Side-chain variants of a minibinder against the KH domain of Era

The KH type-2 domain of the GTPase Era from Nocardioides sp. posed a mixed chemical problem: its strands and helices presented aliphatic side chains, charged groups and backbone amides close together. All structures and binding outcomes described here were predicted computationally, and none was measured.

Target sequence: LRDELPHSVAVVVEEMGLREGRPDAKPLLDIHANVYVERDSQKGIIIGPKGARLRDIGTRARGQIEALLGTPVYLDLHVKIAK

Starting binder, with 78 residues and three helices: SLYRMESPEERRRIIERGLRVVRAYAAGEISEATFIRAATIGQLRALRRQFRAARRAGLSSAVMRRLERRVEEILARL

Folding the sequences together gives this model.
Amino acid sequence: LRDELPHSVAVVVEEMGLREGRPDAKPLLDIHANVYVERDSQKGIIIGPKGARLRDIGTRARGQIEALLGTPVYLDLHVKIAK
Amino acid sequence: SLYRMESPEERRRIIERGLRVVRAYAAGEISEATFIRAATIGQLRALRRQFRAARRAGLSSAVMRRLERRVEEILARL
Repeated sequence: LRDELPHSVAVVVEEMGLREGRPDAKPLLDIHANVYVERDSQKGIIIGPKGARLRDIGTRARGQIEALLGTPVYLDLHVKIAK
Repeated sequence: SLYRMESPEERRRIIERGLRVVRAYAAGEISEATFIRAATIGQLRALRRQFRAARRAGLSSAVMRRLERRVEEILARL
């Protein structure tokens, strides 16, 4: 199973950059990204009731990125159906 | 169209490969922790593409180049 799956989810960063108005010593990385799914049933599973699962996923992913990069991150994560 | 740096073909390939992870998660075959790790790796790879593109276009700041080096180091160890 591990060898048959790719290492990453279908995430596409739509927009990324450093937050304007911040000094170079205190940067903030803005990330706007989509997770792609095939159909509404998958979207519902990932989003969860009242969007709670997606919020938790986003919070935890942001924490991992911040820990790895050593800089604060704003992560705006959405789920989209792939065409 | 979109303001991203990858070609339409690269974008489609990225999505198609990553849909296998989404299928597995939706089917209960992998844990949420595994899914989140895969999402983090996907974002790091996307950041690498964006940082490299900015540098090649002459638009990278010193801060952006520092973050690029860090992302390159992390991904080299995966």

Each variant was compared with its parent, the best design up to that point. Mutated positions always belong to the binder.

The first variant combined I to L at position 41 and F to Y at position 51, in helix 2, with L to A at position 67, in helix 3. The original residues touched target S8, M16 and T71, respectively. The modelled interface deteriorated sharply. No reliable binding pose emerged, and the three effects could not be separated.

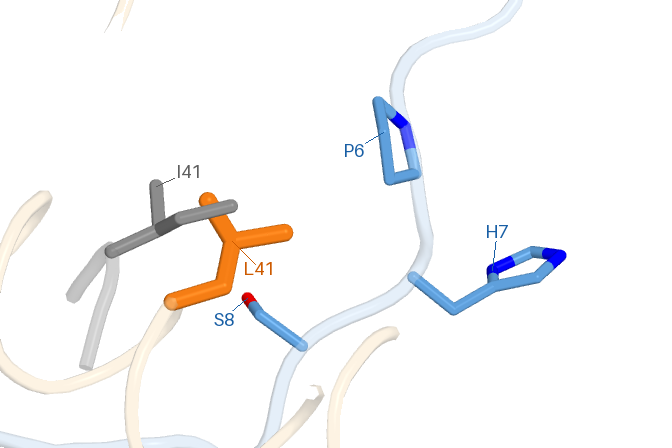
I to L at position 41 near target P6, H7 and S8, with the old side chain gray, the new one orange and target residues blue. Here and below, any dashes link polar atoms that lie close in one sampled model; the discussion ignores those that don't recur across predictions.

R to V at position 11, in helix 1, replaced an arginine that formed a salt bridge with target E14 and a hydrogen bond to target Y36. The mutation was predicted to be tolerated but was not kept. Valine lay against target V12, perhaps offsetting the lost polar contacts.

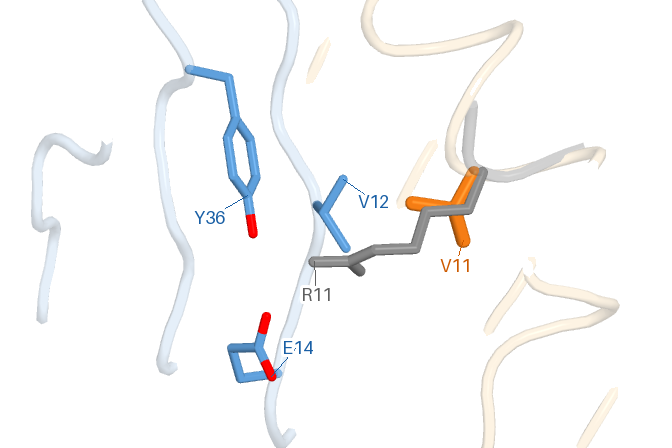
R to V at position 11, with target V12, E14 and Y36.

E to S at position 29, a loop site without a steady partner, accompanied F to Y at position 35 and R to F at position 70. The phenylalanine had touched target V9 and I57, and the arginine target L69 and the L68 backbone. The set was predicted to be severely damaging, leaving no dependable pose to interpret.

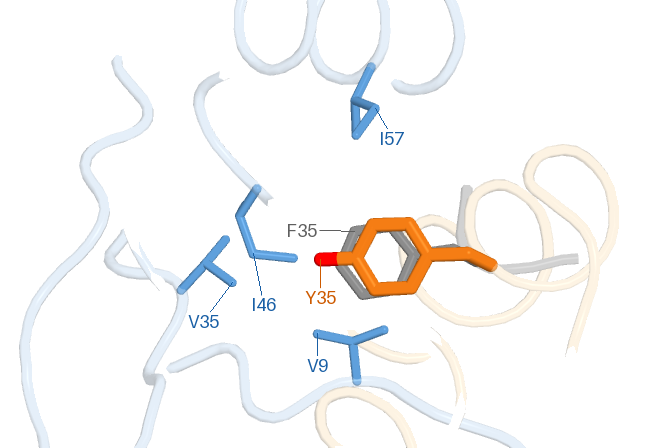
F to Y at position 35, with target V9, I46 and I57.

E to Q at position 6 neutralized a loop residue that grazed target V12. The modelled interface was essentially unchanged, and the parent stayed. Glutamine hydrogen-bonded to the target V13 backbone without evident benefit.

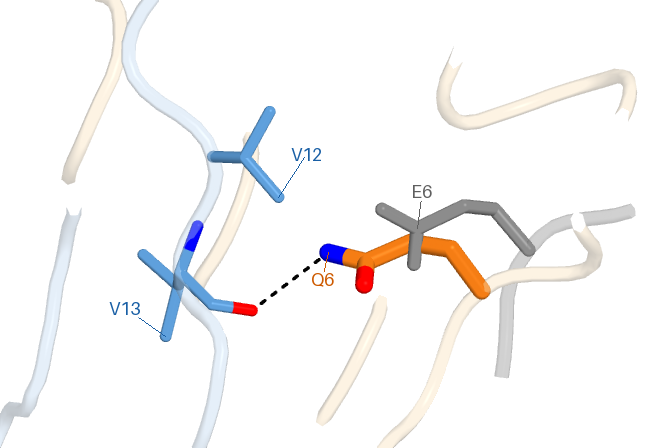
E to Q at position 6, with target V12 and V13.

V to W at position 22 enlarged a helix 1 residue resting on target V37 and Q42. The modelled interface deteriorated. Tryptophan also reached target I45 and I46 and hydrogen-bonded to target Q42, but binder I15, V21 and Y25 lost contacts, suggesting that its bulk displaced the helix.

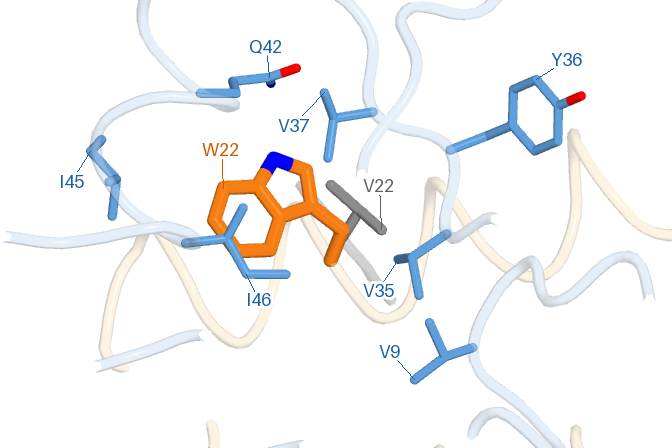
V to W at position 22, with target V37, Q42, I45 and I46.

R to H at position 11, L to E at position 44 and R to E at position 70 came together. The first arginine had engaged target E14 and Y36, while the leucine brushed target L68 and L69, also the second arginine's partners. Predicted to be highly damaging, the variant gave no trustworthy pose. Carboxylates beside leucines may have been costly to bury, although no mutation was isolated.

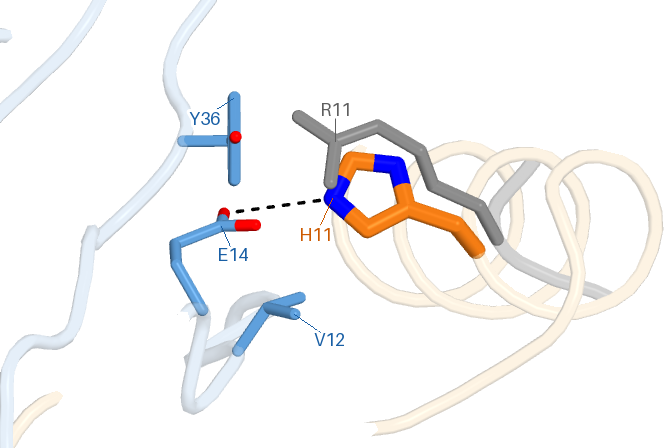
R to H at position 11, with target V12, E14 and Y36.

L to H at position 67 altered the helix 3 contact with target T71. This was predicted to be damaging. Histidine kept that contact, but distant interactions shifted, and binder E32 lost its salt bridge to target R60. A polar ring possibly seated the helix less well than leucine.

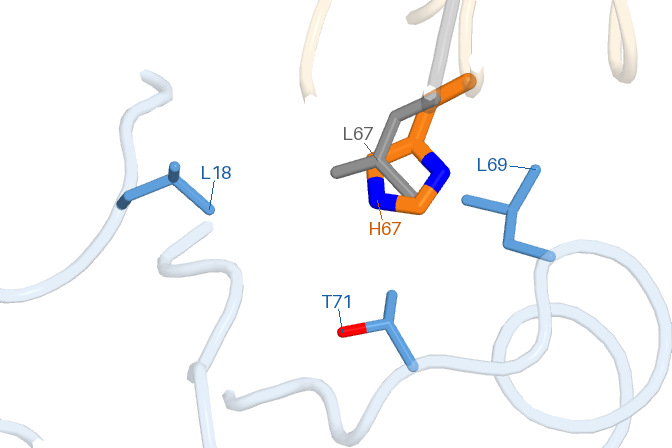
L to H at position 67, with target L18, L69 and T71.

R to H at position 23 replaced the helix 1 salt-bridge partner of target E38. The modelled interface held steady, and the parent was retained. Histidine hydrogen-bonded to target E38 and Q42, plausibly substituting for the ion pair.

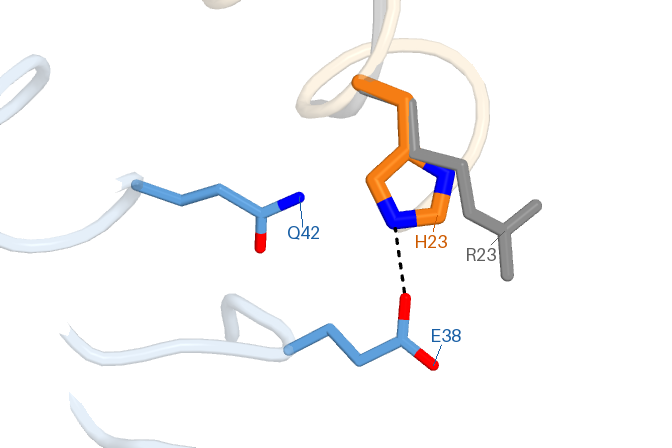
R to H at position 23, with target E38 and Q42.

L to F at position 44, in helix 2, put a ring where leucine had skimmed target L68 and L69. It was predicted to be tolerated and was not carried forward. Phenylalanine pressed against target I65, L68 and L69, so fuller packing here apparently added little.

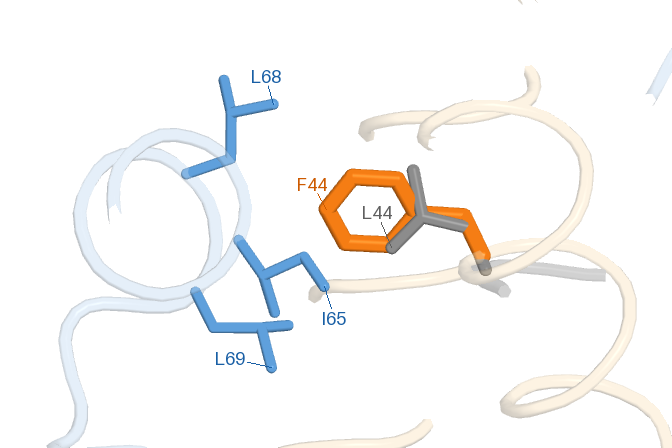
L to F at position 44, with target I65, L68 and L69.

I to T at position 36 was joined by R to D at position 70 and I to M at position 74. Binder I36 had contacted target I57, R60 and A61, and the helix 3 pair had covered target L68 and L69. The modelled interface deteriorated greatly. Threonine retained only target R60, and aspartate lacked the hydrogen bond to the target L68 backbone, while methionine still touched that leucine. Either loss might have contributed.

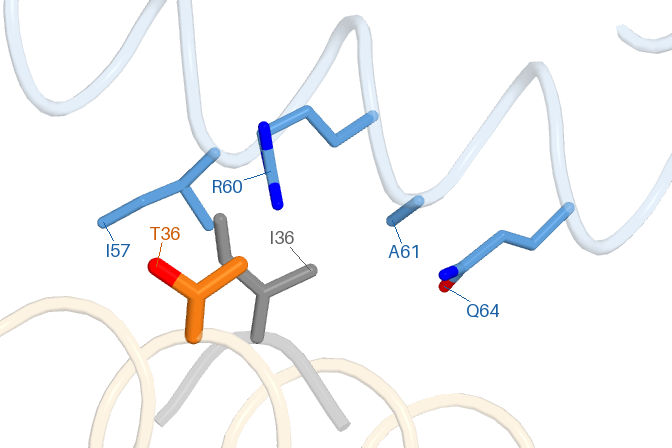
I to T at position 36, with target I57, R60 and A61.

A to S at position 46 added a hydroxyl to a helix 2 residue lying against target V13. The modelled interface improved, and this variant became the parent. Serine preserved the contact and hydrogen-bonded to the target V13 backbone, probably satisfying a polar group on the strand with little added bulk.

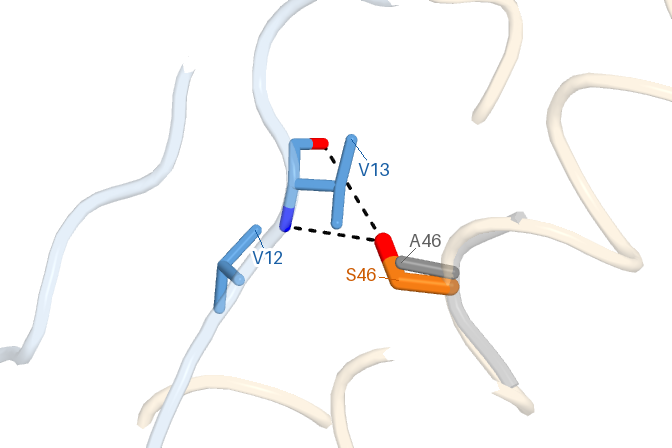
A to S at position 46, with target V12 and V13.

R to N at position 37 shortened a helix 2 residue in marginal contact with target H7 and Q64. The predicted effect was negligible, so arginine stayed. Asparagine hydrogen-bonded to target Q64, perhaps merely replacing bonds to water.

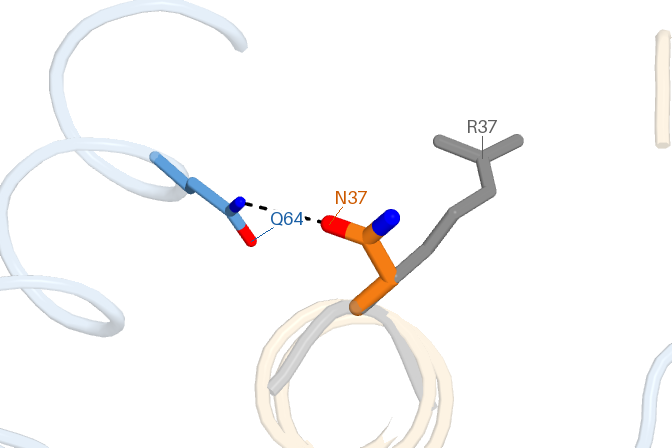
R to N at position 37, with target Q64.

T to V at position 40, in helix 2, exchanged a hydroxyl for a methyl. Threonine had hydrogen-bonded to target Q64 and touched target I65. The mutation was predicted to be advantageous and joined S46 in the parent. Valine gave up the hydrogen bond but nestled against target A61, Q64 and I65, suggesting that this largely nonpolar helix face preferred hydrocarbon.

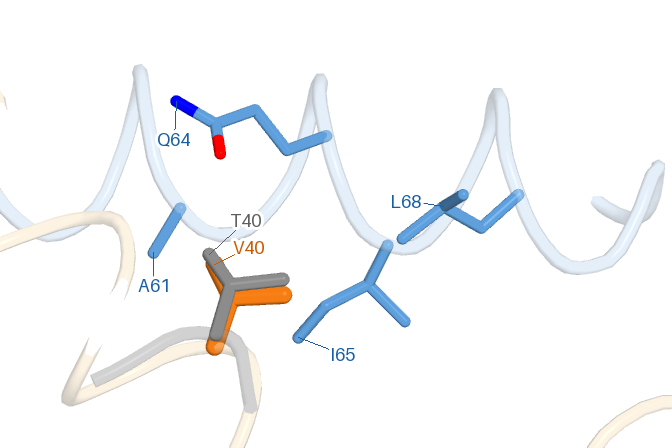
T to V at position 40, with target A61, Q64 and I65.

Another variant carried E to S at position 32, I to V at position 36 and V to A at position 63. Glutamate had formed salt bridges with target R53 and R60, isoleucine had touched target I57, R60 and A61, and valine target L18, D24 and P27. The modelled interface hardly changed, and none was adopted. Serine hydrogen-bonded to target R60, the new valine kept isoleucine's partners, and alanine made only glancing contact. Relief of repulsion from target D56 may have balanced the lost salt bridges.

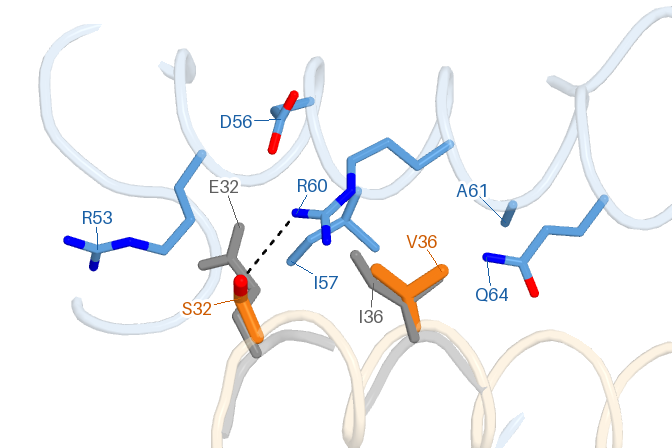
I to V at position 36 and E to S at position 32, with target R53, D56, I57 and R60.

Y to R at position 3 changed an N-terminal loop residue that leaned on target M16. It was predicted to be tolerated, leaving the parent in place. Arginine moved to target E15, and binder L2 and R4 formed backbone hydrogen bonds with target M16 and E14. The contacts did not explain why no gain followed.

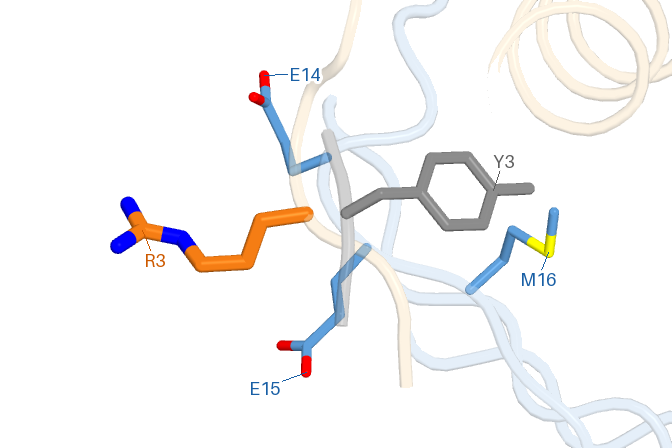
Y to R at position 3, with target E14, E15 and M16.

F to I at position 51 removed an aromatic ring from beside target M16. The modelled interface deteriorated. Isoleucine still touched the methionine, but its smaller, branched side chain presumably covered it less well.

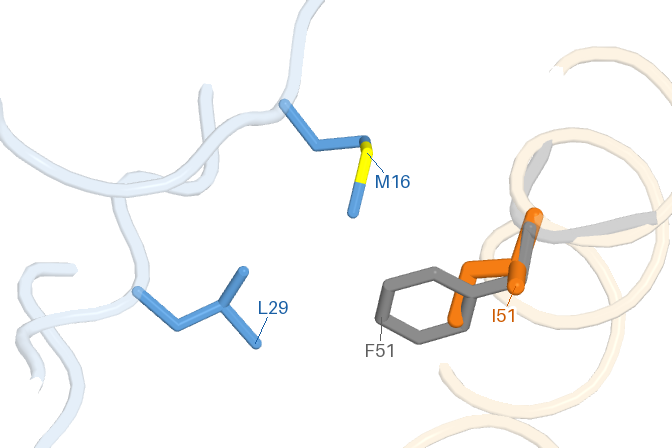
F to I at position 51, with target M16 and L29.

F to Y at position 35, now alone, added a hydroxyl to the helix 2 ring contacting target V9, I46 and I57. This was predicted to be damaging. Tyrosine touched target A10 and I57 but lost the other two partners, probably because the hydroxyl fitted poorly among aliphatic groups.

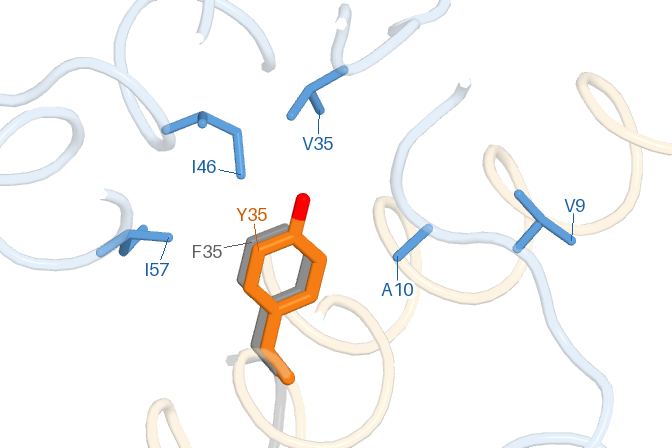
F to Y at position 35, with target V9, A10, I46 and I57.

Y to K at position 3, R to N at position 4 and P to E at position 8 were combined. Tyrosine had touched target M16, arginine had scarcely reached target E14, and proline had no steady partner. The modelled interface improved, and all three were kept. Lysine lay against target E15, asparagine hydrogen-bonded to the backbone of target V13 and E14, and glutamate made no lasting contact. Binder L2 also paired with the target M16 backbone. Similar pairing had accompanied arginine at position 3 without benefit, so the bond to target V13 was a plausible contributor, though it was never isolated.

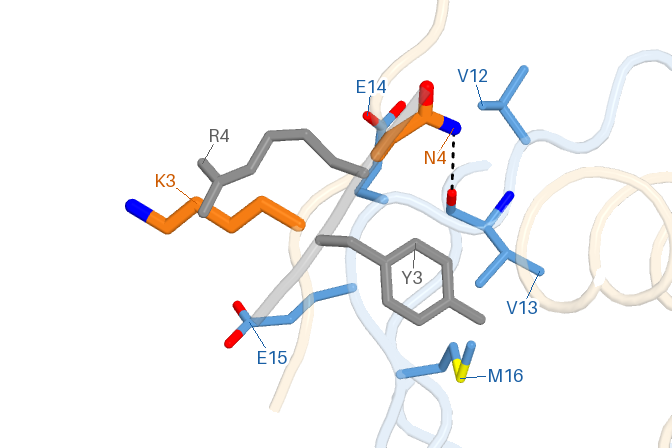
R to N at position 4 and Y to K at position 3, with target V13, E14, E15 and M16.

The best design therefore carried K3, N4, E8, V40 and S46. Its interface was confidently predicted and ranked far above that of the starting binder.

Final sequence: SLKNMESEEERRRIIERGLRVVRAYAAGEISEATFIRAAVIGQLRSLRRQFRAARRAGLSSAVMRRLERRVEEILARL

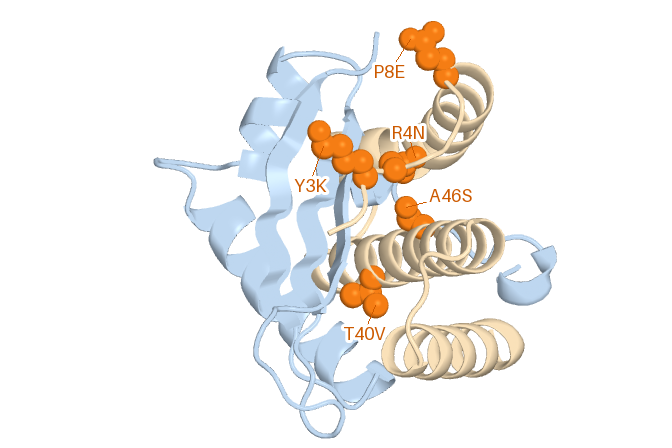
The final complex, with the target pale blue, the binder pale orange and side chains that differ from the start as orange spheres.

Overall, the predictions favored a nonpolar core bordered by hydrogen bonds to the target's backbone. In the binder, that meant phenylalanine at position 35 against target V9, I46 and I57, phenylalanine at position 51 against target M16, compact valines at positions 22 and 40, and leucine at position 67. Small polar residues suited the target strand around V13: serine at position 46 and, less certainly, asparagine at position 4. The salt bridges from positions 11, 23 and 32 appeared replaceable. Every variant lacking binder R70 fared much worse, although each carried other mutations. The predictions disfavored tryptophan at position 22, a hydroxyl at position 35 or 40, isoleucine at position 51, histidine at position 67 and, tentatively, acidic residues facing target L68 and L69.